Side-chain swaps in a minibinder against a Bacteroidales winged helix-turn-helix protein

The site on this winged helix-turn-helix domain-containing protein from Bacteroidales posed a mixed chemical problem: a binder had to cover aromatic and aliphatic side chains while accommodating the charged groups beside them. All structures here were computed models of the two proteins together, and all binding outcomes were predictions drawn from them, not measurements.

Target sequence: MLKELINSDTKLICDTLAEKGMLTIHDLEVITGYREMYIYLALGWLSKENKINYVEKDDDLYIELNA

Starting binder, 79 residues: SEEEKRLKQEAIEKIKKLMPRLAPEEAMLFFFLDAMLEYVEENNFSVETYRAILRLLDSAENFIKKLEKIRKIEEKINN

Predicted complex (target, then binder):
């Protein structure tokens, strides 16, 4: 159920991070239009697949693609 | 600073309280929290970054509460 939704969302999130560089979760919400919870679930999937890292930048938490 | 140490422990404790509330079918949210726990345990952040993390955890908690409610409804249907 959530897996099919997350697969679609993970592709868009990865494409966004590849294009824009590192972003906060709020940035991802604004750019993708997805609700925060969908972002969390997608990030959970991407973390399990070792495709993203968390980074502290400018006193906030950012998401970046793993090289 | 003492404030940063306090906030670090607060974030760690909150994540550890939330993770056991998830059912196996909620694995994606578990992975999100587990990755966050590892990152918080291994690093030190500014006060502002901890505040951002704690706000994210509040949102995750609200979602977990909704999941718990759904599971209670499902248990009643199966009984």

The binder met the target through its second and third helices and the loop between them. Each variant was made from the best design so far. Target residues are marked as such, and all others belong to the binder.

1. The swap of Ala60 to Met lengthened a third-helix side chain that rested against target Tyr40. The variant scored level with the starting design and was not kept. Met60 still touched that ring, and contacts gained elsewhere may have offset others that were lost.

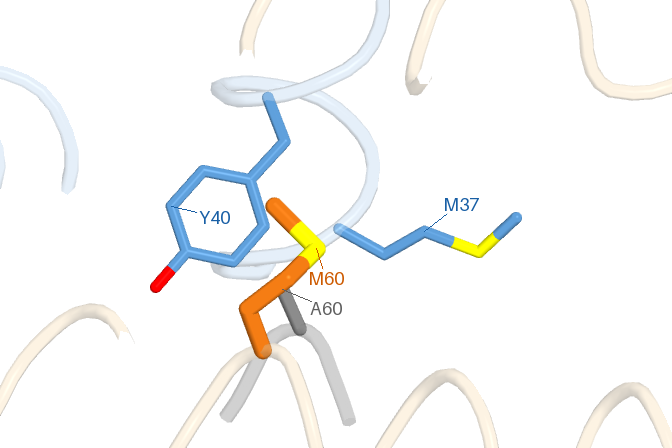
Ala60 to Met is shown with target Met37 and Tyr40, with the old side chain in gray, the new one in orange and target residues in blue. The close-ups each come from a single predicted structure, whose polar contacts are dashed; only those that persist from model to model count as bonds in the text.

2. Ile53 to Glu changed a third-helix residue that only grazed target Leu61. The swap was predicted to destabilize the complex greatly and was dropped. The binder could no longer be placed reliably, perhaps because a carboxylate was poorly suited to nonpolar surroundings.

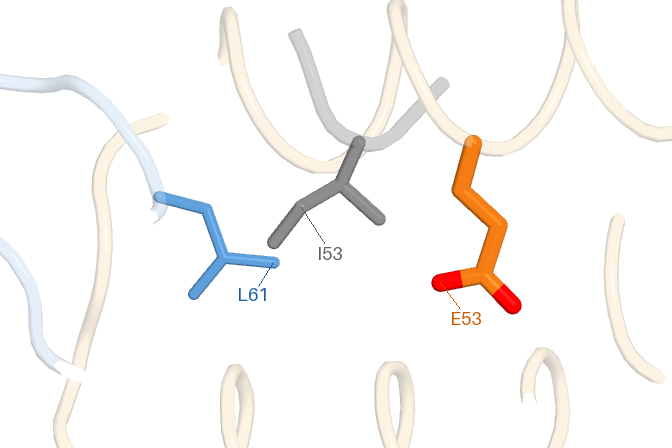
Ile53 to Glu is shown with target Leu61.

3. Phe63 to Ile replaced a third-helix ring lying against target Met37 and Leu41. The modelled interface improved, and this became the best design so far. Ile63 touched target Met37 and Tyr40, while target Tyr54 gained a contact with Phe32 and a hydrogen bond from Tyr39 to its backbone. The smaller side chain may have let the helices settle more closely.

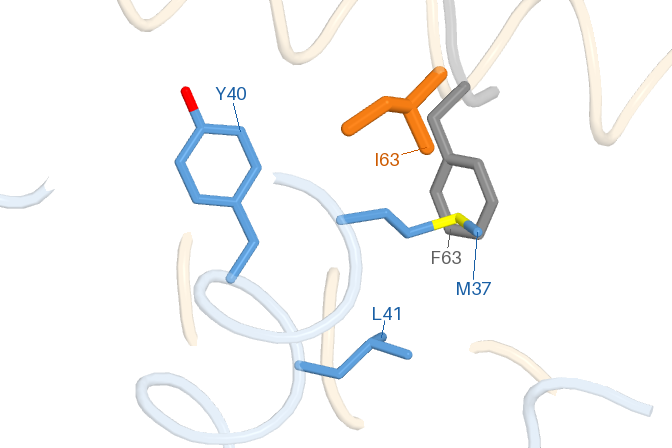
Phe63 to Ile is shown with target Met37, Tyr40 and Leu41.

4. Glu48 to Arg reversed a charge early in the third helix, where the glutamate touched the similarly charged target Asp59. The prediction hardly moved, so Glu48 stayed. Arg48 formed a salt bridge with that aspartate, but competition from water may have left it worth little.

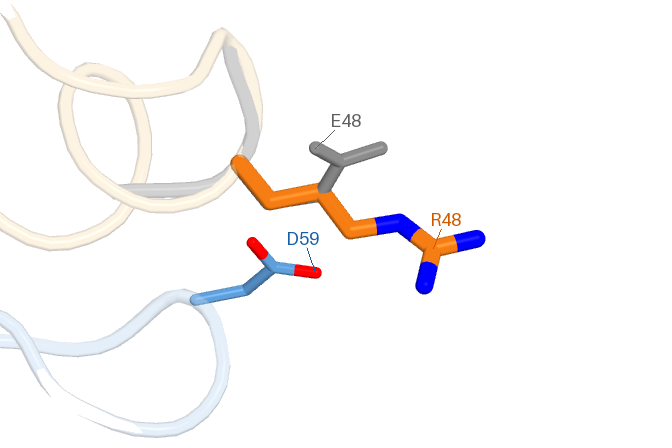
Glu48 to Arg is shown with target Asp59.

5. Ser59 to Tyr enlarged a third-helix residue that hydrogen-bonded to target Glu36 and touched target Tyr40. The variant scored below the best design so far and was discarded. Tyr59 reached both residues but lacked the hydrogen bond, a likely source of the decline.

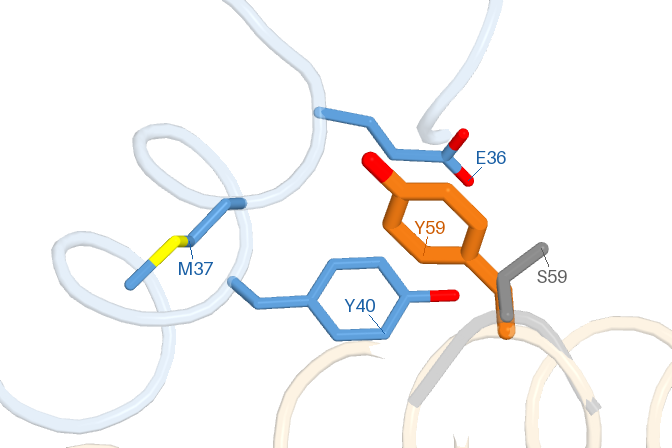
Ser59 to Tyr is shown with target Glu36, Met37 and Tyr40.

6. Leu56 to Met altered a third-helix residue that contacted target Ile25 and Tyr40 and hydrogen-bonded to the latter through its backbone. The modelled interface was about as good as before, and Leu56 stayed. Met56 preserved the interactions with target Tyr40 but lost target Ile25, and Ala60 drew away from the tyrosine, apparently at little cost.

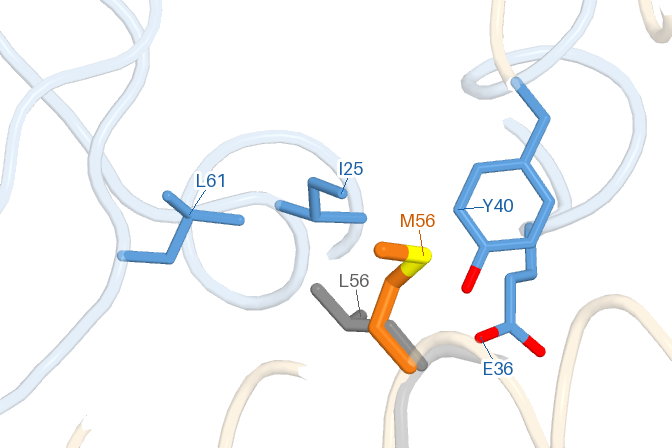
Leu56 to Met is shown with target Ile25, Glu36, Tyr40 and Leu61.

7. Glu25 to Val changed a binder loop residue that had no persistent contact with the target. This variant scored far below the best design so far and was dropped. No dependable binding arrangement emerged, and the contacts did not explain why.

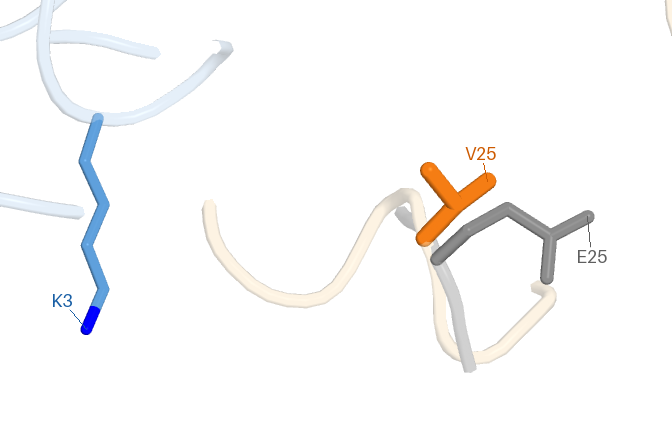
Glu25 to Val is shown with target Lys3.

8. Ala60 to Lys put a long, charged side chain where a methyl group had met target Tyr40. Severe destabilization was predicted, and the swap was rejected. The binder's placement became uncertain. Since methionine had been tolerated here, charge was a likelier cause than length.

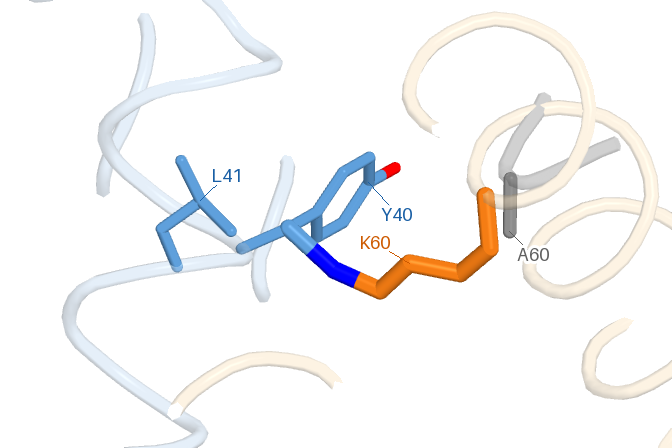
Ala60 to Lys is shown with target Tyr40 and Leu41.

9. This variant combined Phe31 to Pro, Phe45 to Tyr, Leu56 to Trp and Ser59 to Tyr. Phe31 had touched target Gly44 and Lys48, Phe45 target Glu56, Leu56 target Ile25 and Tyr40, and Ser59 target Glu36 and Tyr40. The modelled interface deteriorated sharply, and none of the swaps was kept. No trustworthy complex was obtained. Proline may have disrupted the second helix and the larger rings may have crowded target Tyr40, but their effects could not be separated.

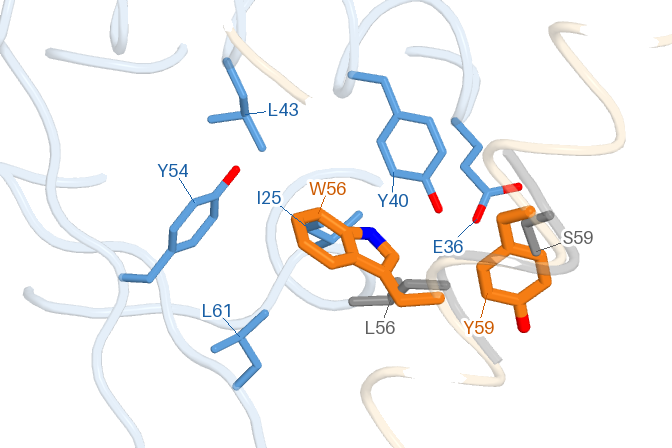
Leu56 to Trp and Ser59 to Tyr are laid onto the earlier design's pose, with target Ile25, Glu36, Tyr40, Leu43, Tyr54 and Leu61.

10. Phe31 to Asn, Phe32 to Leu, Glu48 to Asp and Ile63 to Leu were made together. Phe31 had covered target Gly44 and Lys48, and Phe32 target Ile25, Tyr40, Leu43 and Tyr54; Glu48 had adjoined target Asp59, and Ile63 target Met37 and Tyr40. The combination scored below the best design so far and was set aside. Asn31 kept only target Lys48. Leu32 lost target Ile25 and traded packing against target Tyr54 for a backbone hydrogen bond, while Asp48 and Leu63 kept their predecessors' partners. Reduced aromatic coverage may have contributed, as may hydrogen bonding lost at Tyr39 and Ser46.

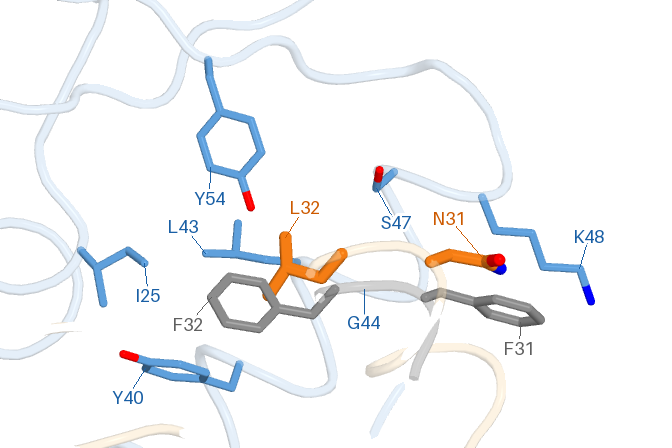
Phe32 to Leu and Phe31 to Asn are shown with target Ile25, Tyr40, Leu43, Gly44, Ser47, Lys48 and Tyr54.

11. Ser46 to Asp altered a loop residue that hydrogen-bonded to target Glu56 and Asp59. The swap was predicted to destabilize the complex strongly, so Ser46 remained. The variant found no well-defined position, probably because a hydrogen-bond donor had become a negative charge facing acidic partners.

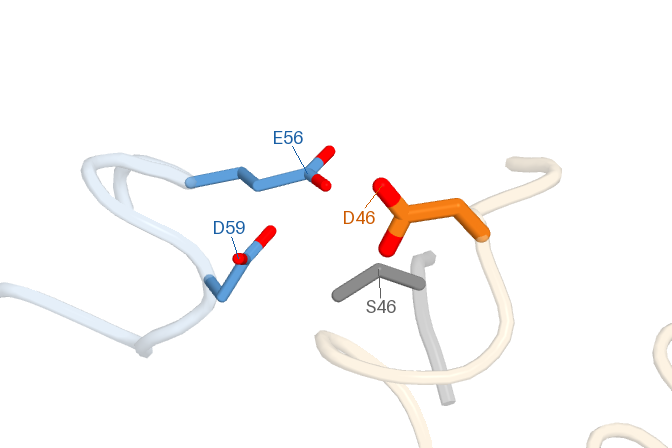
Ser46 to Asp is shown with target Glu56 and Asp59.

12. Leu56 to Ile moved the branch point of the side chain lying against target Ile25 and Tyr40. The variant scored above the best design so far and replaced it. Ile56 kept both neighbours but lost the backbone hydrogen bond to target Tyr40, which now bonded to Ser59. That rearrangement may have outweighed packing lost at Phe32, Thr49 and Ala60.

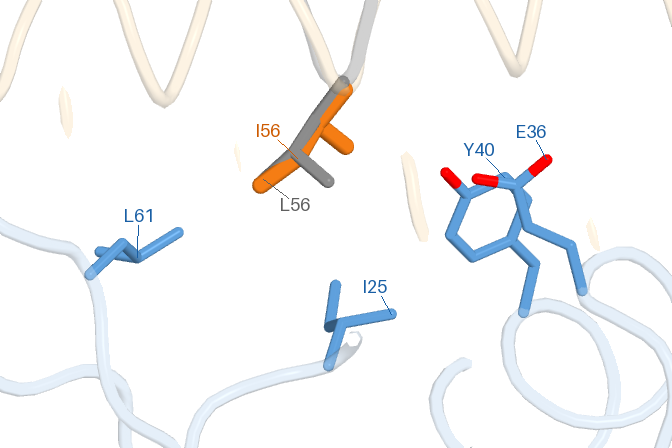
Leu56 to Ile is shown with target Ile25, Glu36, Tyr40 and Leu61.

13. Met36 to Trp enlarged a second-helix residue in contact with target Tyr54 and Leu61. Predicted stability was essentially unchanged, and Met36 was retained. Trp36 additionally reached target Ile25 and hydrogen-bonded to target Tyr54, so extra contacts alone did not ensure a gain.

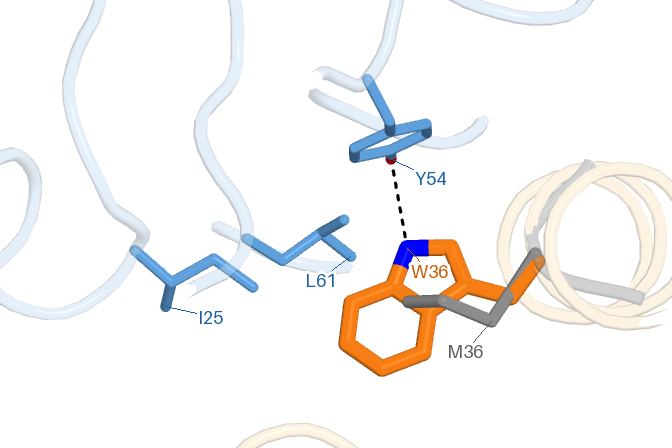
Met36 to Trp is shown with target Ile25, Tyr54 and Leu61.

14. Tyr39 to Arg, Asn44 to Leu, Glu48 to Leu and Thr49 to Ile changed the connecting loop and its flanks. Tyr39 had touched target Tyr54, Val55 and Leu61 and bonded to the backbone of target Glu56. Asn44 had brushed target Glu56, Glu48 had adjoined target Asp59, and Thr49 had hydrogen-bonded to target Glu56 and the backbone of target Asp59 and Asp60. The modelled interface deteriorated greatly, and the set was dropped. Its new contacts could not be assigned reliably. Loss of the Thr49 hydroxyl was a plausible cause, though it was not isolated.

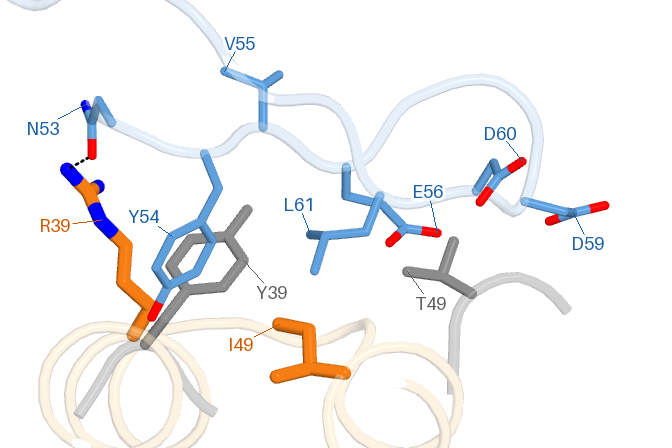
Tyr39 to Arg and Thr49 to Ile are shown with target Asn53, Tyr54, Val55, Glu56, Asp59, Asp60 and Leu61.

15. Met28 to Ala, Tyr39 to Thr, Glu48 to Arg and Ala60 to Met changed both contacting helices. Met28 had lain against target Leu41 and Trp45, Tyr39 along target Tyr54 to Glu56 and Leu61, and Glu48 beside target Asp59, while Ala60 had only skimmed target Tyr40. The modelled interface improved greatly, and all four swaps were carried forward. Ala28 kept its partners, Thr39 kept only target Tyr54, Arg48 touched target Asp59, and Met60 leaned on target Tyr40. Leu29, Phe31 and Ala35 gained contacts with target Leu41, Trp45 and Tyr54, respectively. Smaller side chains may have let the second helix approach more closely, but no single swap could be credited, and those at 48 and 60 had each been neutral in earlier designs.

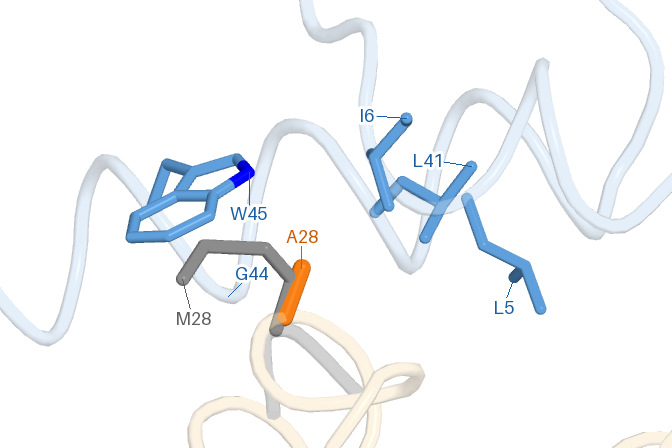
Met28 to Ala is shown with target Leu5, Ile6, Leu41, Gly44 and Trp45.

16. Met36 to Ile shortened the side chain spanning target Tyr54 and Leu61. It scored on a par with the best design so far and was not adopted. Ile36 touched only the tyrosine, suggesting that reaching target Leu61 from here was dispensable.

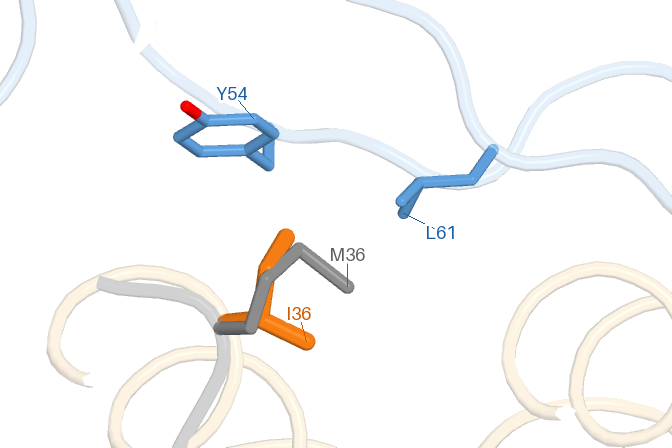
Met36 to Ile is shown with target Tyr54 and Leu61.

17. Ser59 to Pro replaced a residue that now hydrogen-bonded to target Glu36 and Tyr40. The swap was predicted to destabilize the complex and was discarded. Pro59 touched target Glu36 but made neither bond, and Leu29 lost contact with target Tyr40. As with tyrosine here, lost hydrogen bonding probably mattered, and proline may also have strained the helix.

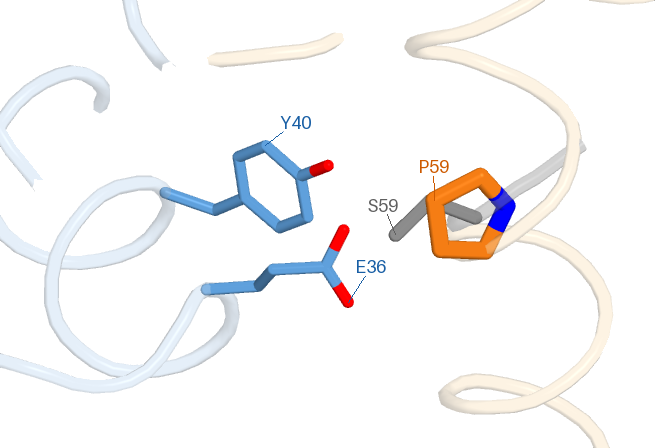
Ser59 to Pro is shown with target Glu36 and Tyr40.

18. Glu25 to Leu altered the binder loop position that lacked a lasting target partner. The variant scored far below the best design so far, and Glu25 stayed. Leu25 also had no regular partner, while Glu26 met target Leu41 and Phe32 lost target Ile25. Together with the valine result, this suggested an indirect role for the glutamate, which the contacts did not establish.

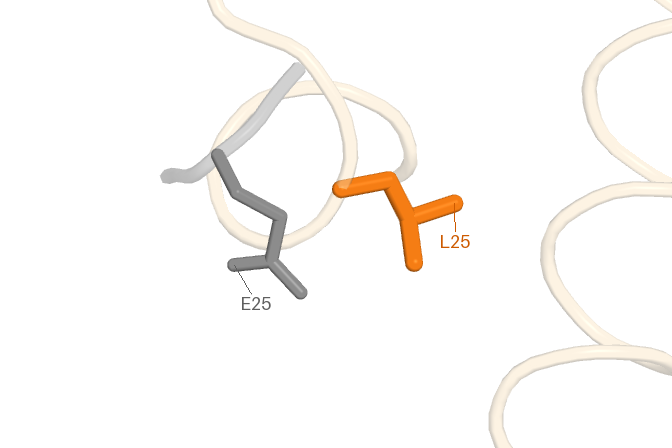
Glu25 to Leu is shown with the old binder laid onto the new pose and no target residue near enough to draw.

19. Phe32 to Ser replaced the second-helix ring set among target Ile25, Tyr40, Leu43 and Tyr54. The modelled interface deteriorated, and Phe32 was retained. Ser32 hydrogen-bonded to the backbone of target Tyr40 and Gly44, while Met36 lost target Leu61. The new bonds apparently could not repay the lost nonpolar packing.

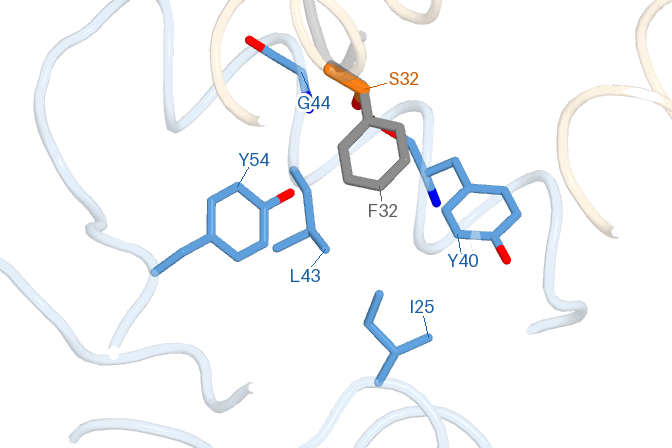
Phe32 to Ser is shown with target Ile25, Tyr40, Leu43, Gly44 and Tyr54.

The best design overall was variant 15, which scored far above the start and had a confidently predicted interface. It carried Met28 to Ala, Tyr39 to Thr, Glu48 to Arg, Leu56 to Ile, Ala60 to Met and Phe63 to Ile.

Final sequence: SEEEKRLKQEAIEKIKKLMPRLAPEEAALFFFLDAMLETVEENNFSVRTYRAILRILDSMENIIKKLEKIRKIEEKINN

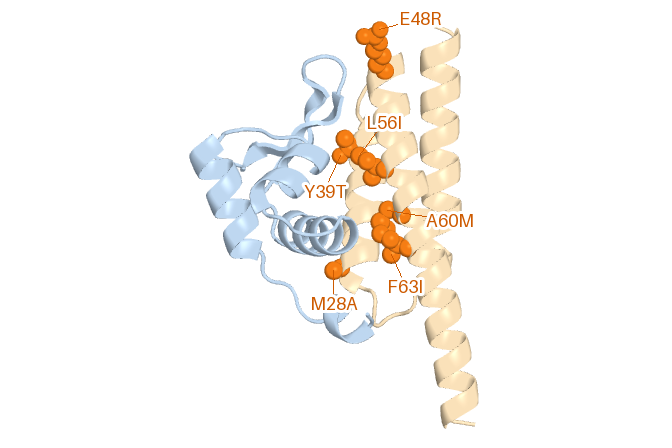
The final complex is shown with the target in pale blue, the binder in pale orange and side chains that differ from the start as orange spheres.

The predictions favored a nonpolar core around target Tyr40, with an aromatic ring at binder position 32 and isoleucine at 56 and 63. Position 60 accepted alanine or methionine, and position 36 accepted varied hydrophobic shapes. Leu29 and Phe31 extended the coverage toward target Leu41 and Trp45. Small residues at 28 and 39 were favored as part of a combination with Arg48 and Met60.

At the acidic edges, the predictions favored short hydroxyl side chains: Ser46, and probably Thr49, facing target Glu56 and Asp59, and Ser59 bonding to target Glu36 and Tyr40. They also favored keeping Glu25, despite its lack of a steady partner. They argued against negative charge at 46 or 53, lysine at 60, tyrosine or proline at 59, nonpolar replacements at 25, and giving up the ring at 32 for a small polar group.